Substitutions in a minibinder against a bacterial fibronectin type-III domain-containing protein

The binder covers a surface formed by one face of a helix, an N-terminal loop and neighbouring loops, where hydrophobic side chains lie among polar and positively charged ones. This surface belongs to the target, a bacterial fibronectin type-III domain-containing protein.

Target sequence: MRQNKVLTNYDRLNDHELSTLAGGVVLALTGNPNFPTPTPTLADFTALVDDYRVKLDVANRKGSTLDFSLKKEAKEALQIAMRKLSININLTADGNAPMLYSSGFPLGAQPQATQSPDRVLRVLVSDGRQSGQMRLDFEPVKKAREYEYQAGTKPEGSEEIVWGNILNTTTTRANVIPVTPDEIYYVRVRARNGKGIGDWSEVVSLRAR

Starting 71-residue minibinder: MKKEELFIKHNGKLYKFLAFKIPDPDDPDLDYLAIAEIVNGEIIPFAVESSDGNSIKPLTKEEFEELIKKN

A model of the two together, with the target as the first chain:
């Protein structure tokens, strides 16, 4: 590699990977004499990171389709800002490796994002074979060694889901969730391997029978 | 495939970049981001990166011009 550059393409990072990397960049650039005038400004970039993190937390707690859509929009805005900022950093450093290492952006060849499993898709909850049971099915995820899932309920008068214990499984079909009949249960799933944990699926719900 | 125009301020100067996201014709899970700076209409290649995080040899000016013509 003739000239050192930080990577500029972050479109494939999962939700947690983006949050972690972007936060690391904010920390690395705060008070950094190598990059006194970044573009986007550090203040504007930090605002995008904070907005994304709030919306990510809301999507993880409430899980509505709207909440996922708002998180997606914030994620896309942050990814564009990271592309612009990484190019600005490459221009400023002009191949100087110590300056580039100080930016918090990765130099090429070892992306951590590709080691975590993708988000679980096509999550379906249905009635179990017995009263007090629900059935969970989902699409298998490449690179997944196992899956974590949990069910939650909304307390009376609350819009927030109170999530139960995380359960583990290696199967993608016919997972049993114990439930109290006539309550609405919210369910989410994520894939896991030895390198990391994938993003939570979209939340699905069903009234238990 | 999408063409993006990026405007970046650096040391009081406004830089213009073009970026193209190019799918791999043989692997649906892989794409490339090809970037060039535009200076007074002249194309200066900047970078090519694969979506799995590798830096690749930049396109030549001629290769980038063909990409613009096709898109």
């Amino acid at each position: 590699m003739r000239q050192n550059k930080v990577l500029t393409n972050y479109d494939r990072l999962n939700d947690h990977e983006l949050s972690t990397l972007a936060g690391g960049v904010v920390l690395a650039l705060t008070g950094n004499p190598n990059f006194p005038t970044p573009t986007p400004t550090l203040a504007d970039f930090t605002a995008l990171v904070d907005d994304y993190r709030v919306k990510l937390d809301v999507a993880n707690r409430k899980g509505s389709t709207l909440d996922f859509s708002l998180k997606k929009e914030a994620k896309e805005a942050l990814q564009i800002a990271m592309r612009k900022l990484s190019i600005n950093i490459n221009l400023t450093a002009d191949g100087n490796a110590p300056m580039l290492y100080s930016s918090g952006f990765p130099l090429g060849a070892q992306p951590q994002a590709t080691q975590s499993p993708d988000r679980v898709l096509r999550v379906l909850v249905s009635d179990g074979r017995q009263s007090g049971q629900m059935r969970l099915d989902f699409e298998p995820v490449k690179k997944a060694r196992e899956y974590e899932y949990q069910a939650g309920t909304k307390p009376e008068g609350s819009e927030e889901i109170v999530w139960g214990n995380i359960l583990n499984t290696t199967t993608t079909r016919a997972n049993v969730i114990p439930v109290t009949p006539d309550e609405i249960y919210y369910v989410r799933v994520r894939a896991r391997n030895g390198k990391g944990i994938g993003d939570w699926s979209e939340v699905v719900s069903l009234r238990a029978r | 495939m999408k063409k993006e125009e990026l405007f970046i301020k650096h040391n009081g100067k406004l830089y213009k970049f073009l970026a193209f996201k190019i799918p791999d014709p043989d692997d649906p899970d892989l794409d490339y981001l090809a970037i060039a700076e535009i200076v007074n209409g002249e194309i200066i290649p900047f970078a090519v990166e694969s979506s799995d995080g590798n830096s690749i040899k930049p396109l030549t000016k001629e290769e980038f011009e063909e990409l613009i013509k096709k898109n």

All structures and binding outcomes here are computed predictions, untested by experiment. Each variant carries substitutions in the binder and is compared with the parent, the best design so far, which only a superior variant replaces. Residues belong to the binder unless marked as the target's.

Q: What do H10V, F46M, E49H and D52L do to the starting design?

A: The modelled interface deteriorates sharply, leaving no reliable placement. In the parent, H10 hydrogen-bonds to target T92, and E49 to target T8 and the backbone of target T8 and N9. Valine cannot make side-chain hydrogen bonds and histidine poorly mimics a carboxylate, so either substitution could contribute.

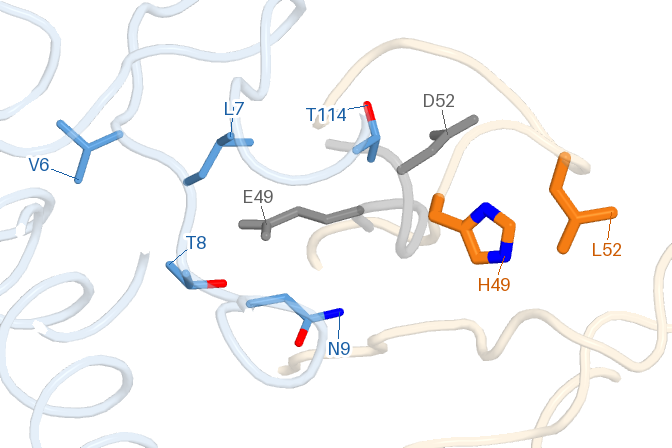
E49H and D52L on the parent's pose near target T8, N9 and T114, with old side chains gray, new ones orange and target residues blue. Here and below, any dashes link polar atoms that lie close in one sampled model; a bond that most other predictions lack is treated as absent in the text.

Q: How do Y15R, P25E, Y32E and L33F fare?

A: Predicted affinity is much higher, and this variant becomes the parent. On strand 3, F33 keeps leucine's contact with target N9 and adds target R83, perhaps because an aromatic ring suits arginine's flat, charged end. R15 meets target L91 as tyrosine did, E25 grazes target R145 and G194, and E32 has no steady partner. Elsewhere, H10 gains a hydrogen bond to target T92's backbone and I35 meets target T8, while G53 loses its backbone bond to target A109. No substitution can be credited alone.

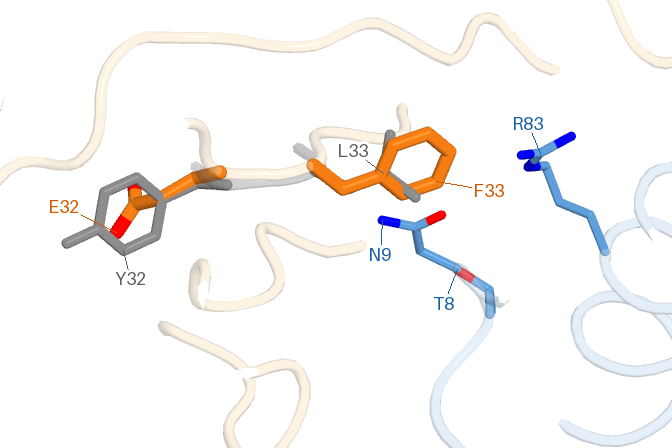
L33F and Y32E on the new pose, with target T8, N9 and R83.

Q: What follows from R15Y, I35Q, E49T and P58T?

A: The variant is far inferior by the score and cannot be placed with confidence. Glutamine adds polarity where I35 lies against target T8 and I87, and threonine is probably too short to reproduce E49's hydrogen bonds.

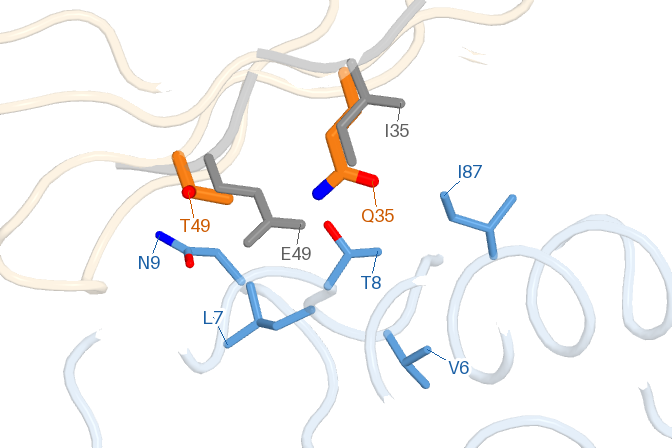
E49T and I35Q on the parent's pose, near target T8, N9 and I87.

Q: And R15M, E25P, A47P and I56P?

A: Predicted affinity is about unchanged, so the parent stays. The pose shifts, with M15 still against target L91. P56, lacking a backbone NH, loses isoleucine's backbone bond to target A109 and its packing with target K5 and G108; H10 loses its bonds to target T92. New backbone bonds from P47 to target K5 and F7 to target K84 may compensate.

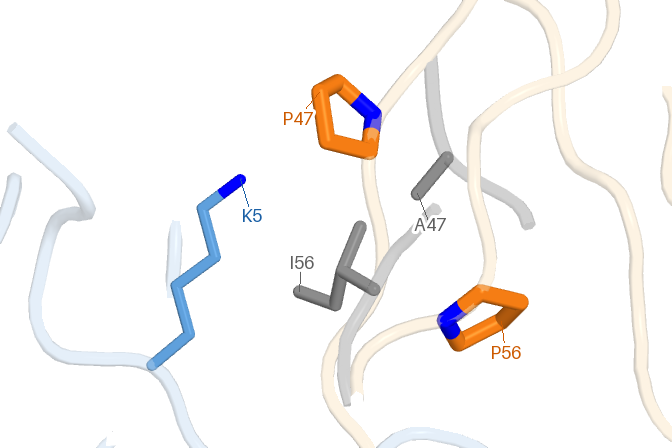
I56P and A47P on the new pose, with target K5.

Q: What happens with E4M, I8M, F17Y and E25D?

A: Predicted affinity is much lower, with no dependable pose. Methionine cannot keep E4's salt bridge to target R83. The parent's I8 rests against target K84, I87 and N88, and F17 against target I87 and L91, so a longer chain and an added hydroxyl may fit this helix face poorly.

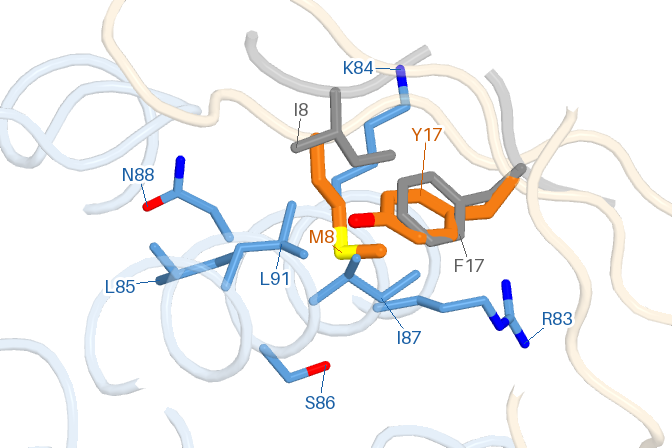
I8M and F17Y on the parent's pose, beside target K84, I87, N88 and L91.

Q: How does the parent respond to F7L, E25F, D31P and A47R?

A: The modelled interface deteriorates greatly, and placement becomes uncertain. All four original residues only brush the target, so contacts explain little. Proline might distort strand 3, and R47 might repel target K5.

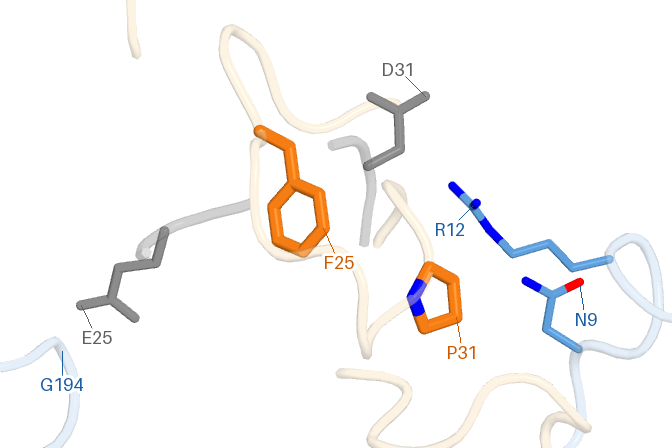
E25F and D31P on the parent's pose, near target N9, R12 and G194.

Q: What about L6E, F33I, F46L and I56L?

A: This variant is far inferior by the score, with no settled pose. L6E puts a charge where leucine lies along target R83 and K84. Aromatic rings disappear from F33, beside target N9 and R83, and F46, against target I87, N90 and L91. With I56 also reshaped near target K5, packing may suffer in several places.

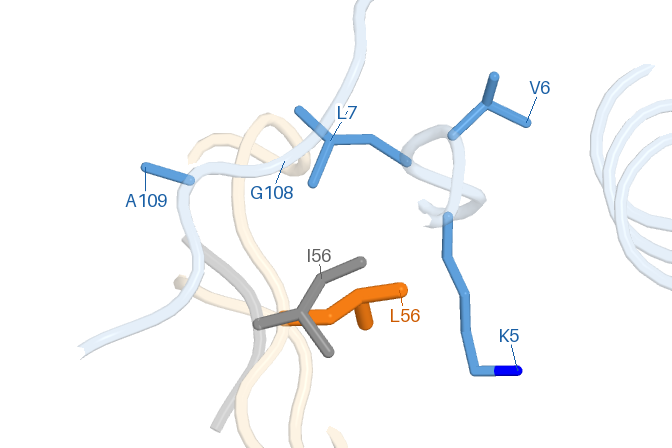
I56L on the parent's pose, near target K5, G108 and A109.

Q: Where do D26T, F46H, S55V and P58D lead?

A: The score is about level, and the parent is retained. H46 trades phenylalanine's helix contacts for a backbone bond to target K5. T26 exchanges a bond to target G194's backbone for contact with target K195, and V55 meets target P111 instead of A109. D58 adds a salt bridge to target R2, possibly offsetting the losses.

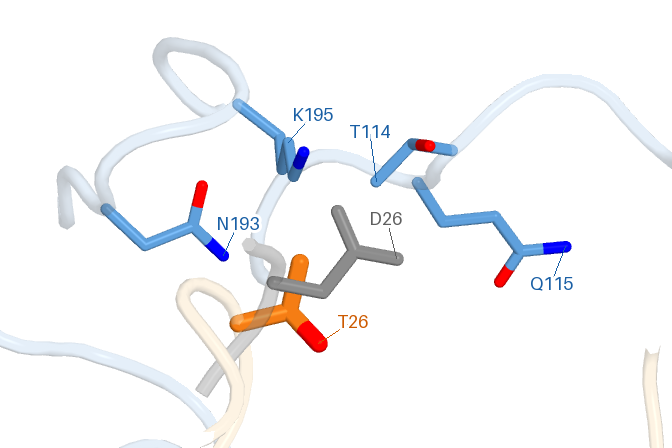
D26T on the new pose, with target T114, Q115, N193 and K195.

Q: What is the effect of I8T, R15I, I35Q and F46Y?

A: Predicted affinity falls steeply, and no trustworthy pose emerges. In the parent, each of these positions touches target I87 or L91. Three substitutions add polar groups, which are probably costly to bury against that hydrophobic patch.

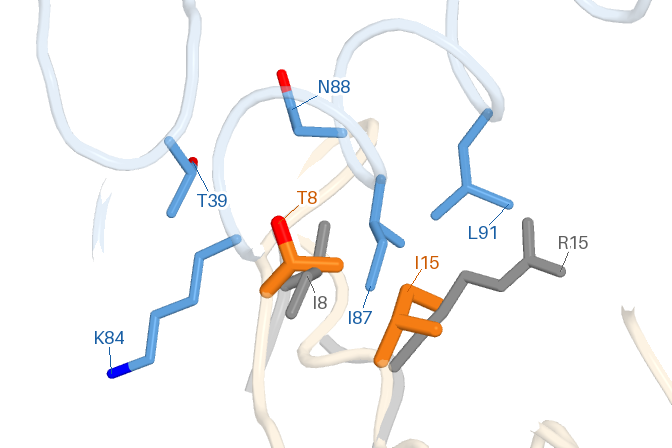
I8T and R15I with target K84, I87, N88 and L91.

Q: How do K9D, D26E, F33Y and E49S compare?

A: They are far inferior by the score, leaving the pose unresolved. Serine lacks E49's reach and charge, and tyrosine adds a hydroxyl near target N9 and R83. K9 bonds to target T39 and N88 through its backbone, which aspartate retains, though its packing against target T39 could suffer.

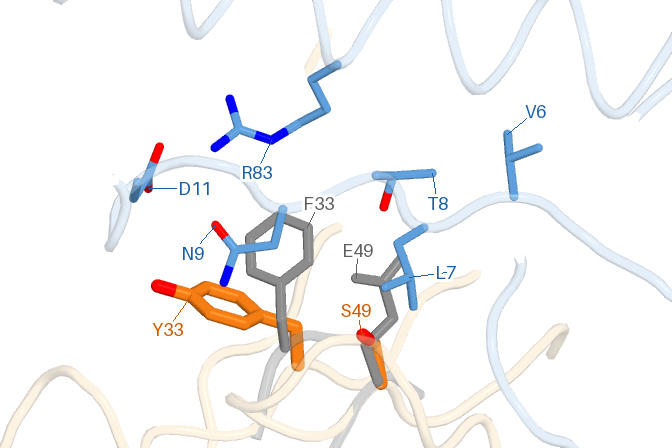
E49S and F33Y on the parent's pose, near target T8, N9 and R83.

Q: What comes of K9Q, R15Y, E25M and F46M?

A: The modelled interface deteriorates severely, without a credible placement. Contacts from K9 to target T39, and from R15 and F46 to target L91, may be disturbed. The cause is unclear, since the starting design accommodates Y15.

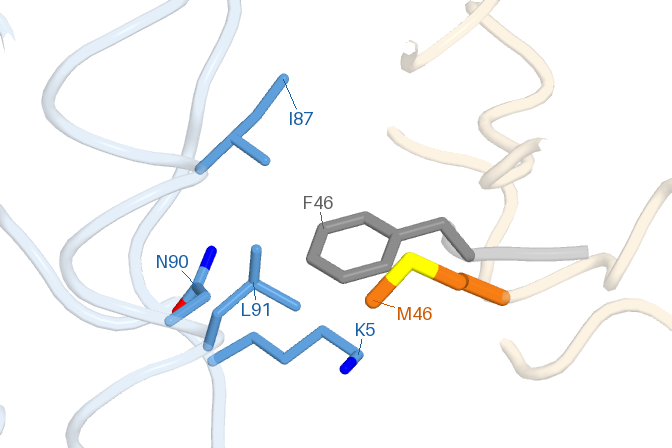
F46M on the parent's pose, among target K5, I87, N90 and L91.

Q: And K9H, R15Y, E49I and N54K?

A: Predicted affinity is far lower, and the pose is uncertain. Isoleucine cannot supply E49's hydrogen bonds to target T8 and N9, a plausible cause. N54 bonds to target A109 through its backbone, which lysine could in principle preserve.

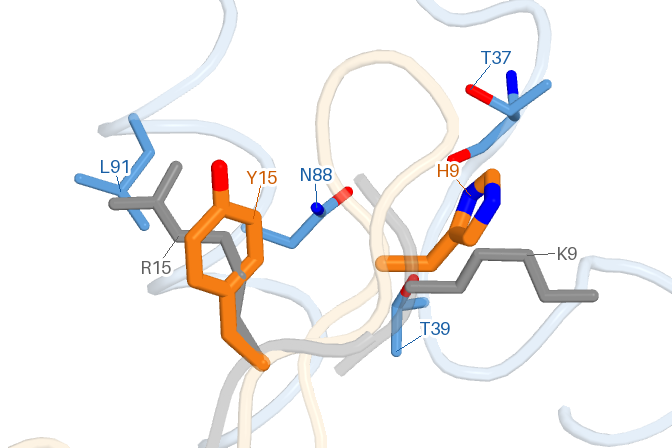
K9H and R15Y with target T39, N88 and L91.

Q: What do A19S, E32Y, I38V and V48L bring?

A: The modelled interface improves, making this variant the parent. Direct contacts hardly explain it: S19 loses alanine's faint touch on target R83, the restored Y32 just reaches target K195, and positions 38 and 48 have no steady partner before or after. The strands may settle differently, since A47 now rests against target K5, S55 meets target G108 and G53 regains its bond to target A109, although F33 leaves target R83.

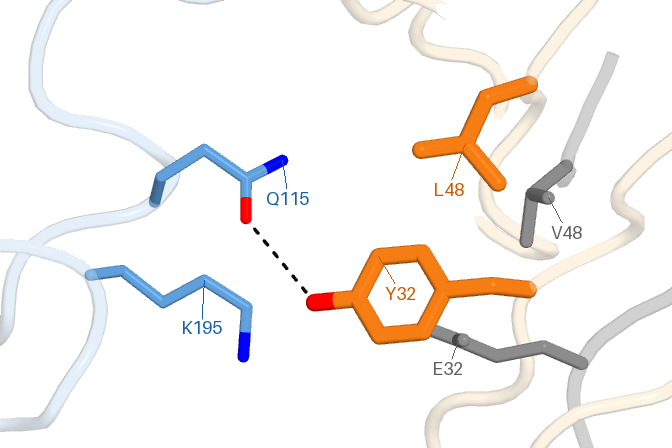
E32Y and V48L with target Q115 and K195.

Q: How do D29S, D31N, E49S and G53A turn out?

A: The variant is much inferior by the score and has no reliable pose. It removes two negative charges near target R12, along with E49's carboxylate. Alanine may also restrict the backbone shape that lets G53 bond to target A109.

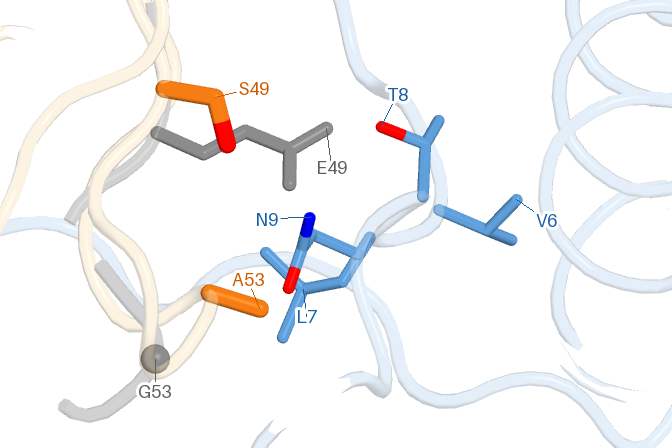
G53A and E49S on the parent's pose, with target V6, L7, T8 and N9.

Q: What results from R15K, A47S, L48V and E49S?

A: Predicted affinity is much lower. S49 only skims target L7 and T8, with none of glutamate's hydrogen bonds, which is the likeliest cause. However, K15 also loosens from target L91, and S51 loses its bond to target R12. S47 keeps contact with target K5, and position 48 still has no steady partner.

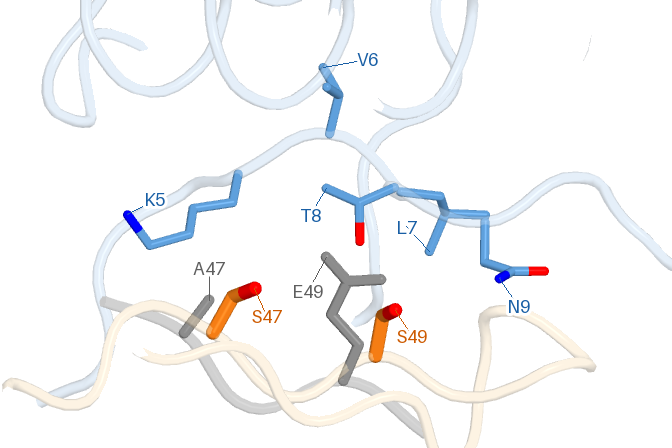
E49S and A47S with target K5, L7, T8 and N9.

Q: What changes with L6I, D29Y, F46Y and A47G?

A: The modelled interface deteriorates markedly. Y46 keeps target K5 but loses target I87, N90 and L91, perhaps because its hydroxyl fits poorly there. G47 loses alanine's contact with target K5 and may loosen strand 4. These losses apparently outweigh I6's closer packing against target R83 and I87. Y29 retains the backbone bond to target R12.

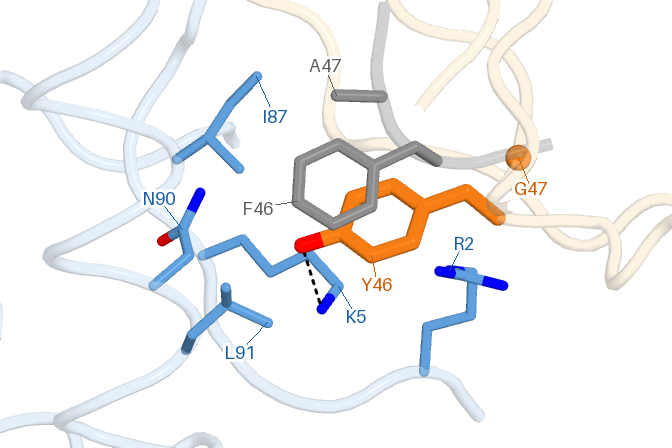
F46Y and A47G with target K5, I87, N90 and L91.

Q: How do I8V, D27E, D31E and S55T perform?

A: Though conservative, they are far inferior by the score. V8 touches the same helix residues with less bulk, while E27 and E31 only graze the target. T55 loses serine's backbone bond to target A109, and the bonds from G53 to target A109 and S51 to target R12 also vanish. Threonine's branching may disturb strand 5's pairing.

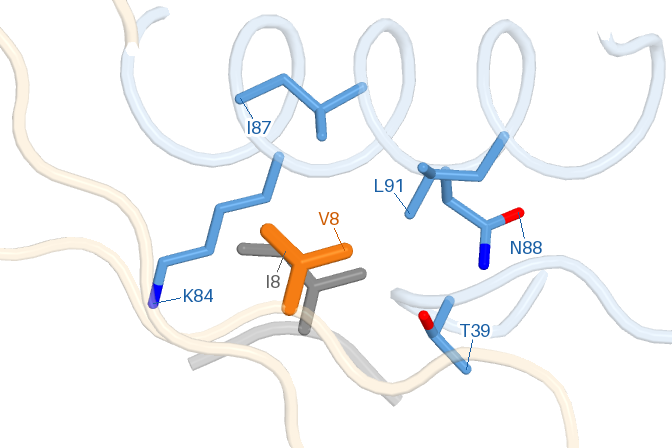
I8V with target K84, I87 and N88.

Q: What about E4Y, E25F, L30M and S51R?

A: Predicted affinity drops a long way. Y4 forfeits the salt bridge to target R83. R51 replaces serine's side-chain bond to target R12 with a backbone bond and brings like charges together, while D29 loses its bond there. F25 and M30 contact little or nothing, so poorer charge matching is a reasonable explanation.

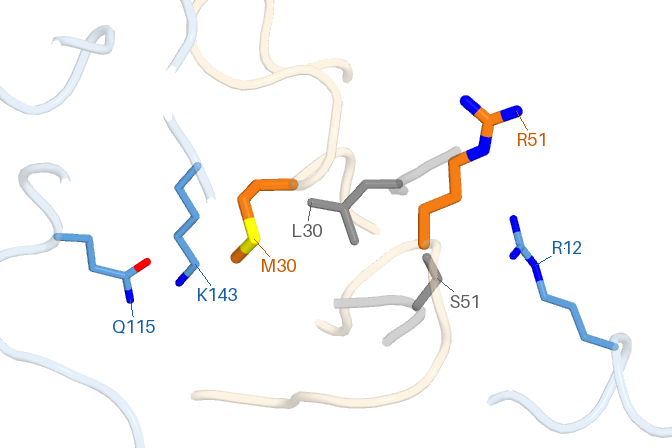
S51R and L30M with target R12, Q115 and K143.

The best design carries Y15R, A19S, P25E, L33F, I38V and V48L. Its modelled interface is confident, and its predicted affinity is far higher than the starting design's.

Final sequence: MKKEELFIKHNGKLRKFLSFKIPDEDDPDLDYFAIAEVVNGEIIPFALESSDGNSIKPLTKEEFEELIKKN

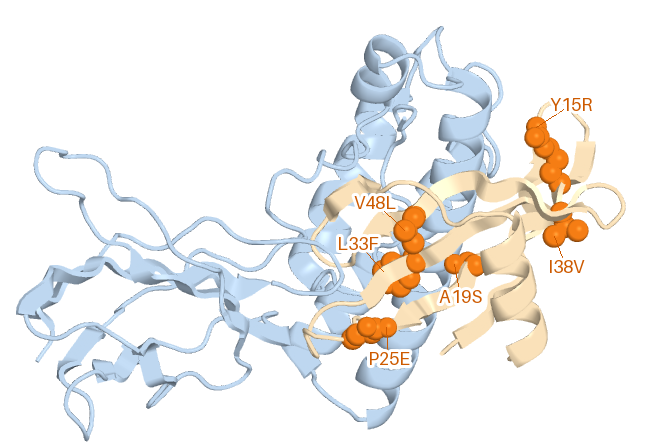
The final complex, with the target pale blue, the binder pale orange and side chains differing from the start as orange spheres.

The predictions favor hydrophobic side chains against the target helix around I87 and L91, supplied by binder I8, F17 and F46, with H10 and R15 alongside. At the target's N-terminal loop they favor F33, I35 and especially the hydrogen-bonding glutamate at binder position 49. Every variant replacing E49 or I8 is far inferior, although none isolates either position. F46 is less strictly required, since one variant with histidine there holds level.

Around this core, the predictions favor acidic side chains facing basic ones: E4 with target R83, D24 with target K195 and D26 with target R145. Small residues suit positions 51, 53 and 55, where S51 bonds to target R12 and the backbones of G53 and S55 pair with target A109. They disfavor combinations that put polar groups at positions 8 or 35, add hydroxyls to the interface phenylalanines or bring positive charge beside target R12.